A binder at this site has to cover a chemically mixed surface. Leucine, valine and proline side chains lie among histidine, asparagine, arginine and glutamate, spread over strands, loops and a stretch of helix. Burying the greasy groups is generally favorable, but polar groups that lose their water need new partners. The target is an ArsR family transcriptional regulator from Phenylobacterium, possibly just one domain of it, and the binder is a 65-residue miniprotein.

Target sequence: MQQILSDERRLAILRCLWKSPGHCANEEVLGKYLRQVALYGGCDATRSALDHLDRVGAVHTRMHLSLMVAELTRRGADAAEGCTELEGVPKVGADCPY

Starting binder: SKSLEEQIEEVISVLKEFKMYQFYARFVDNEGYEIEFEVDSDGILNVYRDGELIREIKIDYDEEN

Predicted complex (target, then binder):
Amino acid sequence: MQQILSDERRLAILRCLWKSPGHCANEEVLGKYLRQVALYGGCDATRSALDHLDRVGAVHTRMHLSLMVAELTRRGADAAEGCTELEGVPKVGADCPY
Amino acid sequence: SKSLEEQIEEVISVLKEFKMYQFYARFVDNEGYEIEFEVDSDGILNVYRDGELIREIKIDYDEEN
Repeated sequence: MQQILSDERRLAILRCLWKSPGHCANEEVLGKYLRQVALYGGCDATRSALDHLDRVGAVHTRMHLSLMVAELTRRGADAAEGCTELEGVPKVGADCPY
Repeated sequence: SKSLEEQIEEVISVLKEFKMYQFYARFVDNEGYEIEFEVDSDGILNVYRDGELIREIKIDYDEEN
């Protein structure tokens, strides 16, 4: 289902930011990561996932140089570690591949 | 379009403000060249013009000016 891919995309983004020094990346880096895990759905899909994560408080987004920048929040880090559950974001499991 | 030097300054400012070790961007400068920006794992900003590396800039993430 398309909704399953959308949910997994959101988790993969959180996991990418959580693993990154500084916990911050622009949408092009996130898109490259999504391609590596076969979850890339284009620029609009990346931005839609980031907008959702912003709405649930998992990231802060802003635009710089015409690119969306995402910064992980404490709440987003907790979700990436599997310590909390967020609406529309799968709970991380022990076998999470990203 | 902004000049190469203006783009470099803006990218450096963003990298420092957000402590970004994860950045990629591709722009066209005011002379029509394609400029690529990539931060590598060592914290070096690589700048390419039409695919040729023209600058390497070590970003000082620990300085707050």

Every structure and outcome here is a computed prediction, and none comes from an assay. The starting design meets the target with its first helix, the following loop and its first strand. Each trial mutates the binder and is compared with the current lead, initially this starting design.

Trial 1 is Gln22His. The binder's loop residue Gln22 lies against target Ser20, Ala25 and Val29, and its backbone hydrogen bonds to that of target Asn26. The mutation is classed as reducing predicted affinity, and it is dropped. The variant cannot be placed on the target with confidence. Perhaps a rigid ring fits this spot less easily than a flexible amide does.

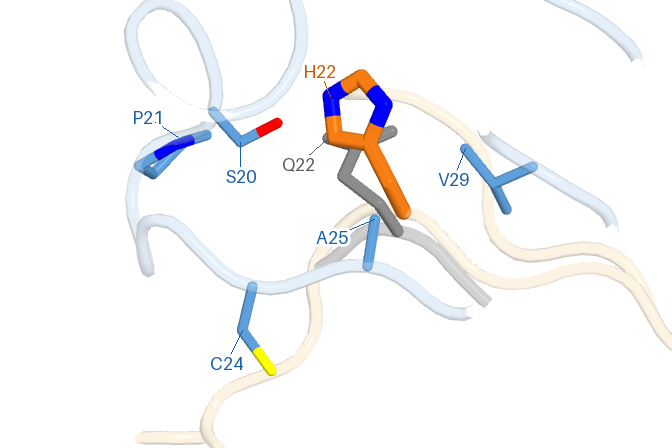
Gln22His beside target Ser20, Ala25 and Val29, with the old side chain gray, the new one orange and target residues blue. In every panel, a dashed line is a polar contact in that particular model; the text follows the consensus of the predictions, so the two can differ.

Trial 2 combines Val11Thr/Lys19Arg/Glu64Pro. Helical Val11 grazes target Leu65, loop residue Lys19 brushes target Pro21 and Gly22, and Glu64 makes no lasting contact. The model says the combination strengthens the interface, so it becomes the current lead. Thr11 hydrogen bonds to target His64, while Arg19 and Pro64 engage no more than their predecessors. Binder Phe23 gains target His64 and binder Phe37 gains target Leu65, while binder Glu10, Phe18 and Gln22 loosen from target Leu65, His64 and Ser20, respectively. Threonine offers a hydroxyl in a valine-sized side chain, an appealing explanation, but no mutation is isolated here.

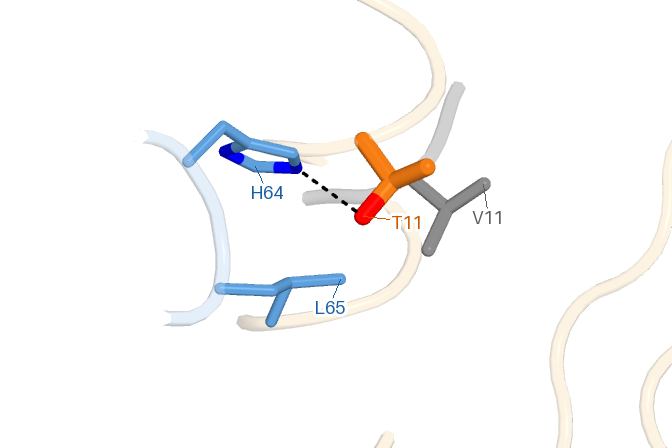
Val11Thr with target His64 and Leu65.

Trial 3 is Ala25Tyr, in the binder's first strand, where the alanine lightly touches target Leu65 and Leu67. The variant's predicted affinity is much lower than the current lead's, and it is discarded. No reliable binding geometry emerges. A light contact need not mean spare room: the methyl group probably faces a gap too narrow for a phenol ring.

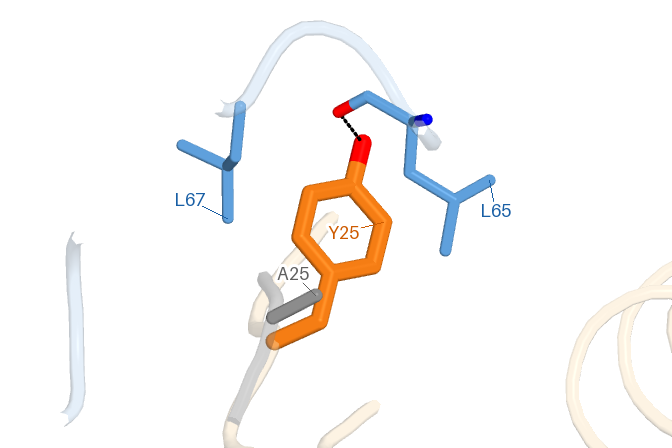
Ala25Tyr with target Leu65 and Leu67.

Trial 4, Asn46His, changes a residue in the binder's third strand that has no persistent contact with the target. The prediction classes it as affinity-reducing, so the asparagine stays. The histidine does not engage the target either, and the contacts leave this result unexplained.

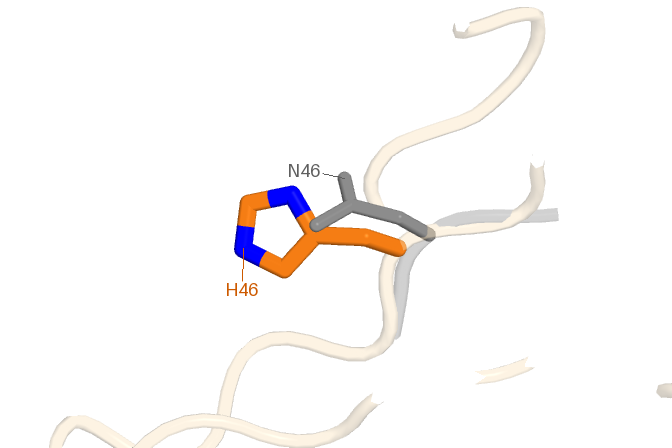
Asn46His, with no target residue near enough to be drawn.

Trial 5 makes Glu10Trp/Thr11Asn/Gln22Phe. Glu10 skims target His64, Thr11 hydrogen bonds to it, and Gln22 rests against target Val29. According to the model, the set greatly weakens the interface, and the current lead stands. The complex has no dependable arrangement. Bulky rings and an altered hydrogen-bonding group arrive together, so blame cannot be assigned, although trouble with a ring at binder position 22 would echo trial 1.

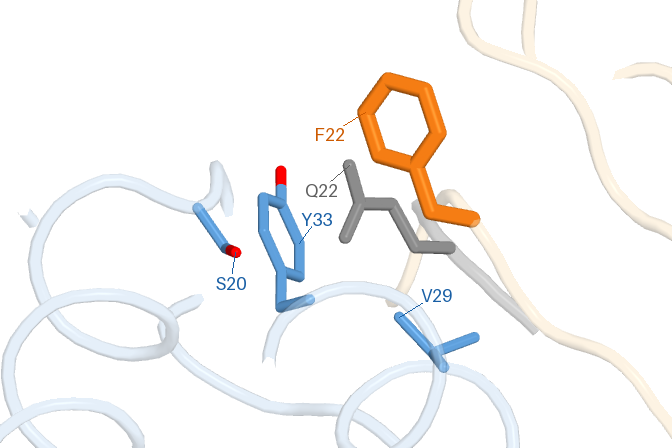
Gln22Phe laid onto the earlier design's pose, with target Ser20, Val29 and Tyr33.

Trial 6 is Thr11Tyr/Val14Leu/Tyr24Asn. Thr11 and Val14 both meet target His64 from the helix, while Tyr24, in the first strand, lies against target Glu28 and makes a backbone hydrogen bond to target Asn26. Computed affinity falls far below that of the current lead, and the set is rejected. The model finds no convincing placement. Tyrosine may crowd the histidine, or asparagine may cover the glutamate poorly, but a joint result does not condemn each mutation.

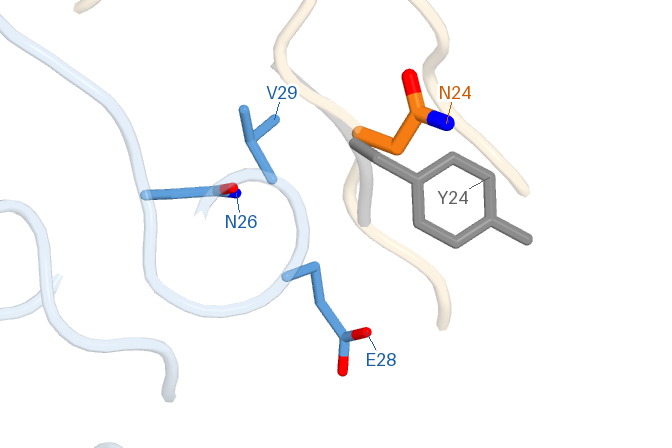
Tyr24Asn laid onto the earlier design's pose, with target Asn26, Glu28 and Val29.

Trial 7, Arg19Tyr, replaces a loop residue that only brushes target Pro21 and Gly22. It is classed as roughly neutral for predicted affinity, so the arginine remains. Tyr19 grazes target Gly22, and binder Gln7 picks up target Leu65. Since a positive charge and an aromatic ring serve about equally, this position probably contributes little.

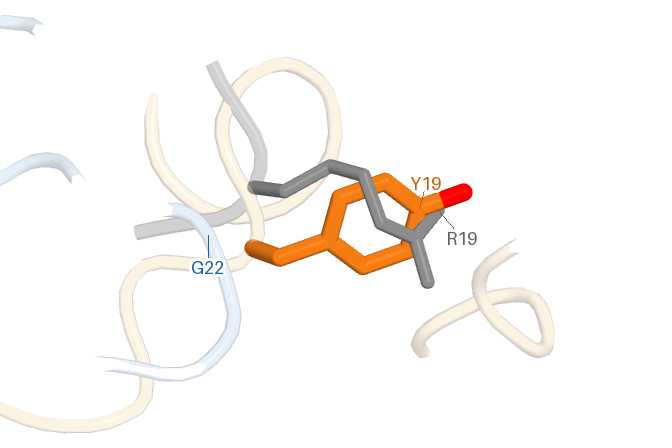
Arg19Tyr with target Gly22.

Trial 8 is Phe23Lys. In the binder's first strand, Phe23 nestles against target Asn26, His64 and Leu65. The model says the mutation severely weakens the interface, and it is not kept. The variant has no trustworthy docked position. Lysine removes a broad, flat nonpolar surface and brings a charge that is costly to bury, and either could account for the loss.

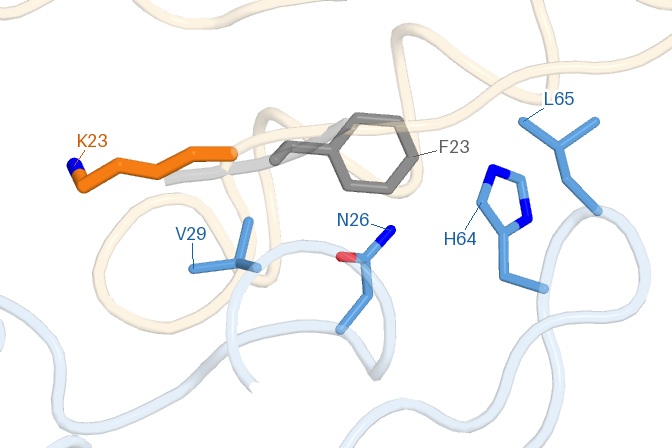
Phe23Lys laid onto the earlier design's pose, with target Asn26, Val29, His64 and Leu65.

Trial 9, Tyr21Leu, alters the binder loop residue that leans on target Pro21. Predicted affinity is higher, and the variant becomes the current lead. Leu21 keeps the proline contact, and binder Gln7 now reaches target Leu65. A compact aliphatic group may suit the proline ring better, though the contacts barely distinguish the two designs, and the Gln7 contact also appears in trial 7 without a gain.

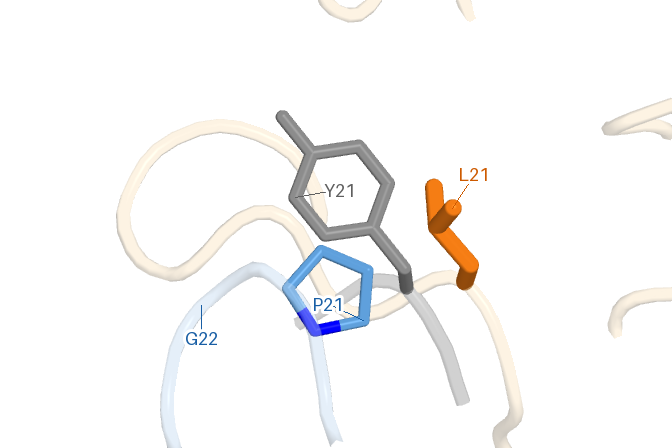
Tyr21Leu with target Pro21 and Gly22.

Trial 10 tests Val14Leu alone, at the helix position that lies against target His64. The prediction classes it as affinity-enhancing, and it joins the current lead. Leu14 touches the same histidine. Its longer side chain may fill the space more snugly, and leucine generally favors helices more than valine does. This suggests that the loss in trial 6 involves the other mutations made there.

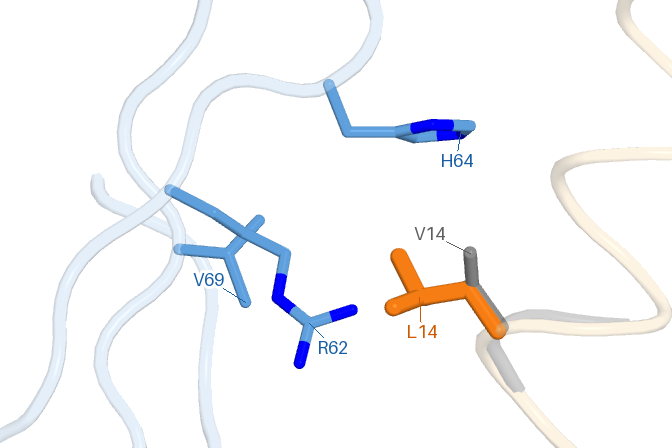
Val14Leu with target Arg62, His64 and Val69.

Trial 11 is Leu14Phe, again at the binder residue resting on target His64. The model says it weakens the interface, so leucine is retained. Phe14 reaches target Arg62 and Val69 as well as His64, but binder Gln7 loses target Leu65. The ring may overfill the space and nudge the helix away. Touching more residues is no guarantee of a better fit.

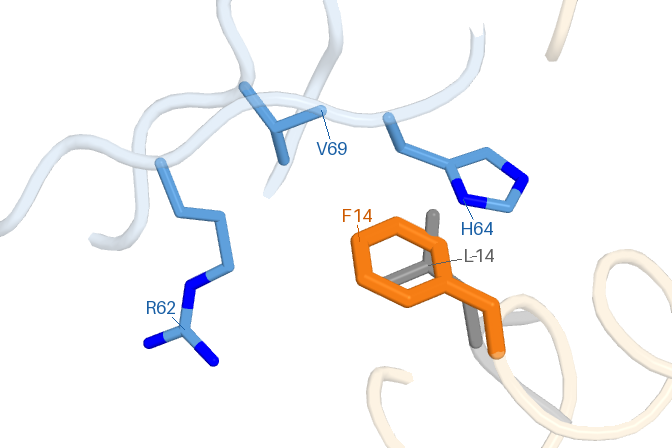
Leu14Phe with target Arg62, His64 and Val69.

Trial 12 combines Leu21Met/Phe23Trp/Tyr24Phe. Leu21 covers target Pro21, Phe23 meets target Asn26, His64 and Leu65, and Tyr24 engages target Asn26 and Glu28. Expected affinity is far lower than the current lead's, and all are discarded. Met21 lets go of the proline, Trp23 trades target Leu65 for Val69, and Phe24 keeps the tyrosine's contacts. The lost nonpolar contacts are plausible causes, though the missing tyrosine hydroxyl cannot be excluded.

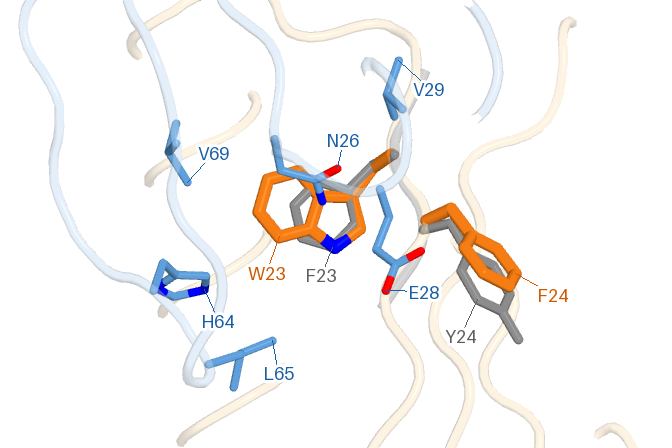
Phe23Trp and Tyr24Phe with target Asn26, Glu28, His64, Leu65 and Val69.

Trial 13 is Arg19Lys/Ala25Ser/Phe27Tyr. Arg19 skims target Pro21 and Gly22, while the strand residues Ala25 and Phe27 now both sit against target Leu65. The set is classed as lowering predicted affinity and is left behind. Those contacts persist, Ser25 adds a hydrogen bond to the backbone of target Leu65, and binder Phe18 gains a backbone hydrogen bond with target Gly22. Putting hydroxyls beside a leucine may cost more in lost hydration than the new bonds repay, but the mutations are not separated.

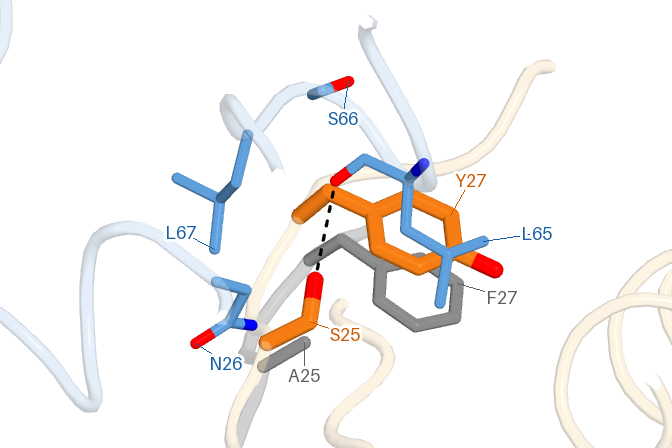
Ala25Ser and Phe27Tyr with target Asn26, Leu65, Ser66 and Leu67.

Trial 14, Phe27Ile, changes only the strand phenylalanine that contacts target Leu65. The model says the interface is about as strong as before, and the current lead keeps Phe27. Ile27 touches the same leucine, suggesting that nonpolar surface matters more here than aromaticity.

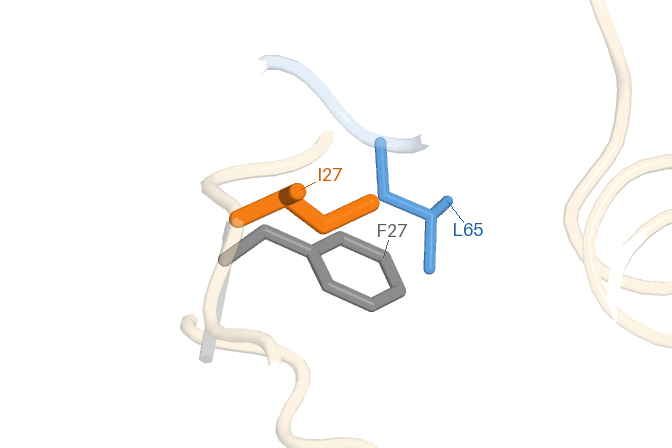
Phe27Ile with target Leu65.

Trial 15 makes Glu10Asn/Arg19Thr/Phe23Leu. Glu10 is in slight contact with target His64, Arg19 with target Pro21 and Gly22, and Phe23 presses against target Asn26, His64 and Leu65. Predicted affinity is much lower, so nothing carries forward. The binder's placement becomes uncertain. Leucine may be too small to replace the ring, a reasonable suspicion because the other two positions are peripheral, but it is not tested alone.

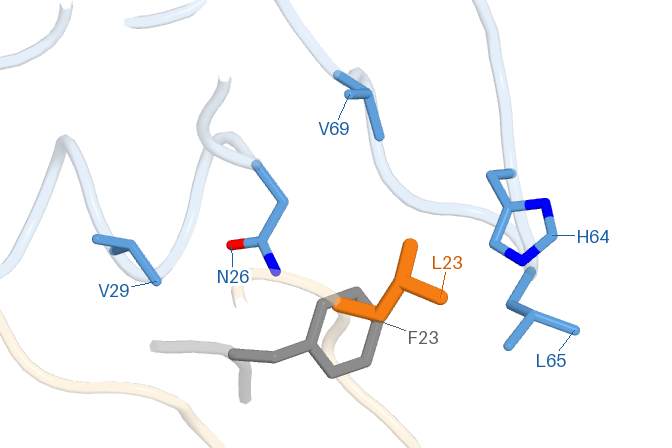
Phe23Leu with target Asn26, Val29, His64, Leu65 and Val69.

Trial 16 is Thr11Val/Leu14Ile/Tyr24Phe. Thr11 hydrogen bonds to target His64, Leu14 lies against it, and Tyr24 meets target Asn26 and Glu28. The prediction classes the set as strongly affinity-reducing, and it is rejected. No well-defined complex results. These conservative-looking changes remove two hydroxyls and restore a beta-branched side chain at binder position 14. The starting design accommodates Val11, so losing that hydrogen bond is probably not the whole explanation.

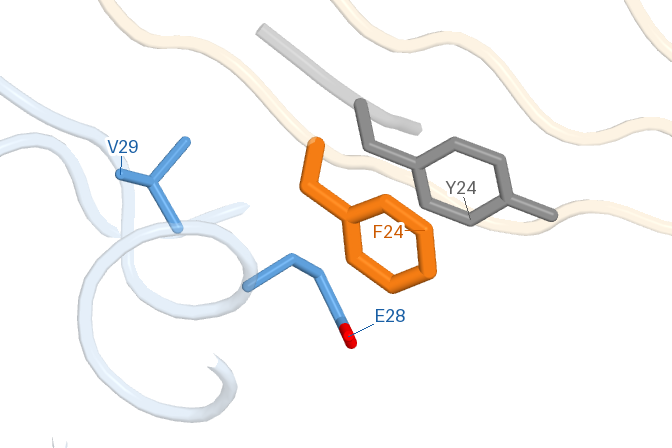
Tyr24Phe with target Glu28 and Val29.

Trial 17 combines Leu14Ser/Phe18Ala/Phe23Glu. Leu14 contacts target His64, the helical Phe18 lies across target Cys24, Arg62 and Glu71, and Phe23 spans target Asn26, His64 and Leu65. The model says the interface is greatly weakened, and the current lead is unchanged. The variant cannot be docked with any certainty. Stripping out three large nonpolar side chains probably removes much of the buried surface and may also destabilize the binder, though their separate shares are unknown.

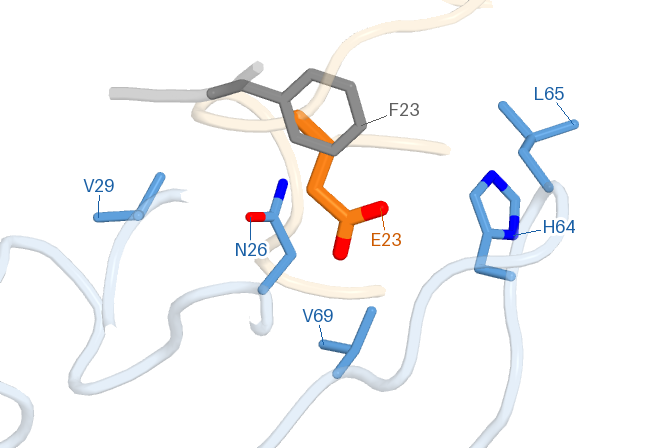
Phe23Glu with target Asn26, Val29, His64, Leu65 and Val69.

Trial 18 is Gln7Phe/Phe23Arg/Tyr24Arg. Helical Gln7 touches target Leu65, Phe23 contacts target Asn26, His64 and Leu65, and Tyr24 lies along target Asn26 and Glu28. Computed affinity is far lower, and the set is dropped. Again no credible binding mode appears. Arg24 could in principle pair with target Glu28, but a positive charge at binder position 23 is a likely liability, given trial 8. The other mutations cannot be judged separately.

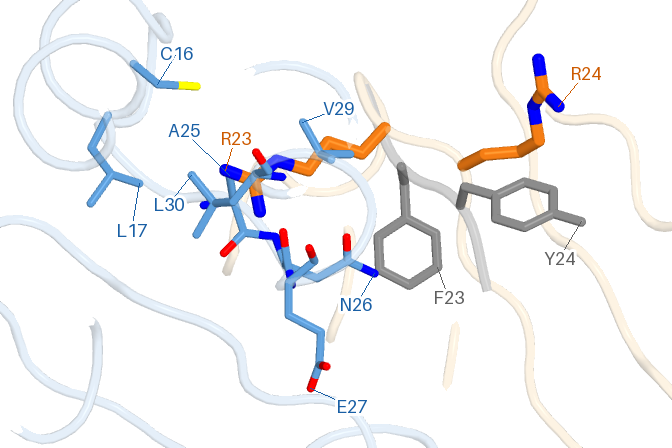
Phe23Arg and Tyr24Arg laid onto the earlier design's pose, with target Asn26, Glu27 and Val29.

The best design overall is the one from trial 10, carrying Val11Thr/Val14Leu/Lys19Arg/Tyr21Leu/Glu64Pro. It is predicted to bind far better than the starting design, and its interface is modelled with confidence.

Final binder: SKSLEEQIEETISLLKEFRMLQFYARFVDNEGYEIEFEVDSDGILNVYRDGELIREIKIDYDEPN

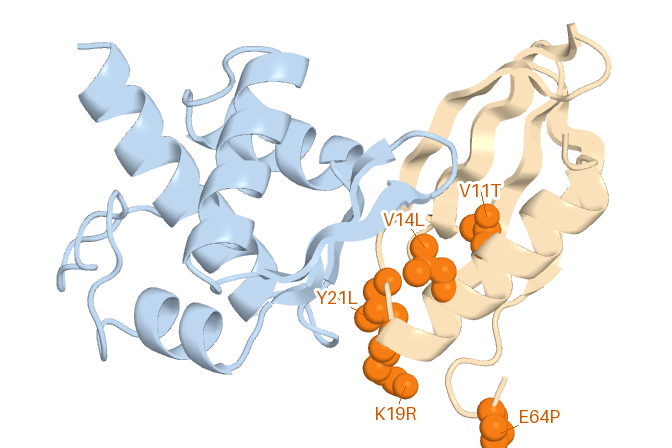
The whole final complex, with the target pale blue, the binder pale orange and the side chains that differ from the start as orange spheres.

The predictions favor a binder that encloses target His64 and Leu65 with closely fitted, mostly nonpolar side chains. Binder Phe23 touches both, and every variant replacing it fares much worse, although only lysine is tested alone. Beside the histidine, binder position 14 prefers leucine to either valine or phenylalanine, and Thr11 supplies a hydrogen bond whose separate value is unproven. Around the target leucine, the binder does well with a small Ala25 and with phenylalanine or isoleucine at position 27, while its Gln7 and Phe37 complete the cover.

Further along, binder Phe18 and Met20 cover target Cys24, and leucine is favored over tyrosine against target Pro21. Binder Gln22 rests on target Val29, and binder Tyr24 contacts target Glu28 while making a backbone hydrogen bond to target Asn26. Both are best kept on present evidence, whereas binder position 19 appears permissive. The predictions argue against charge at binder position 23 and rings at positions 14, 22 and 25, and, more tentatively, against adding hydroxyls beside target Leu65.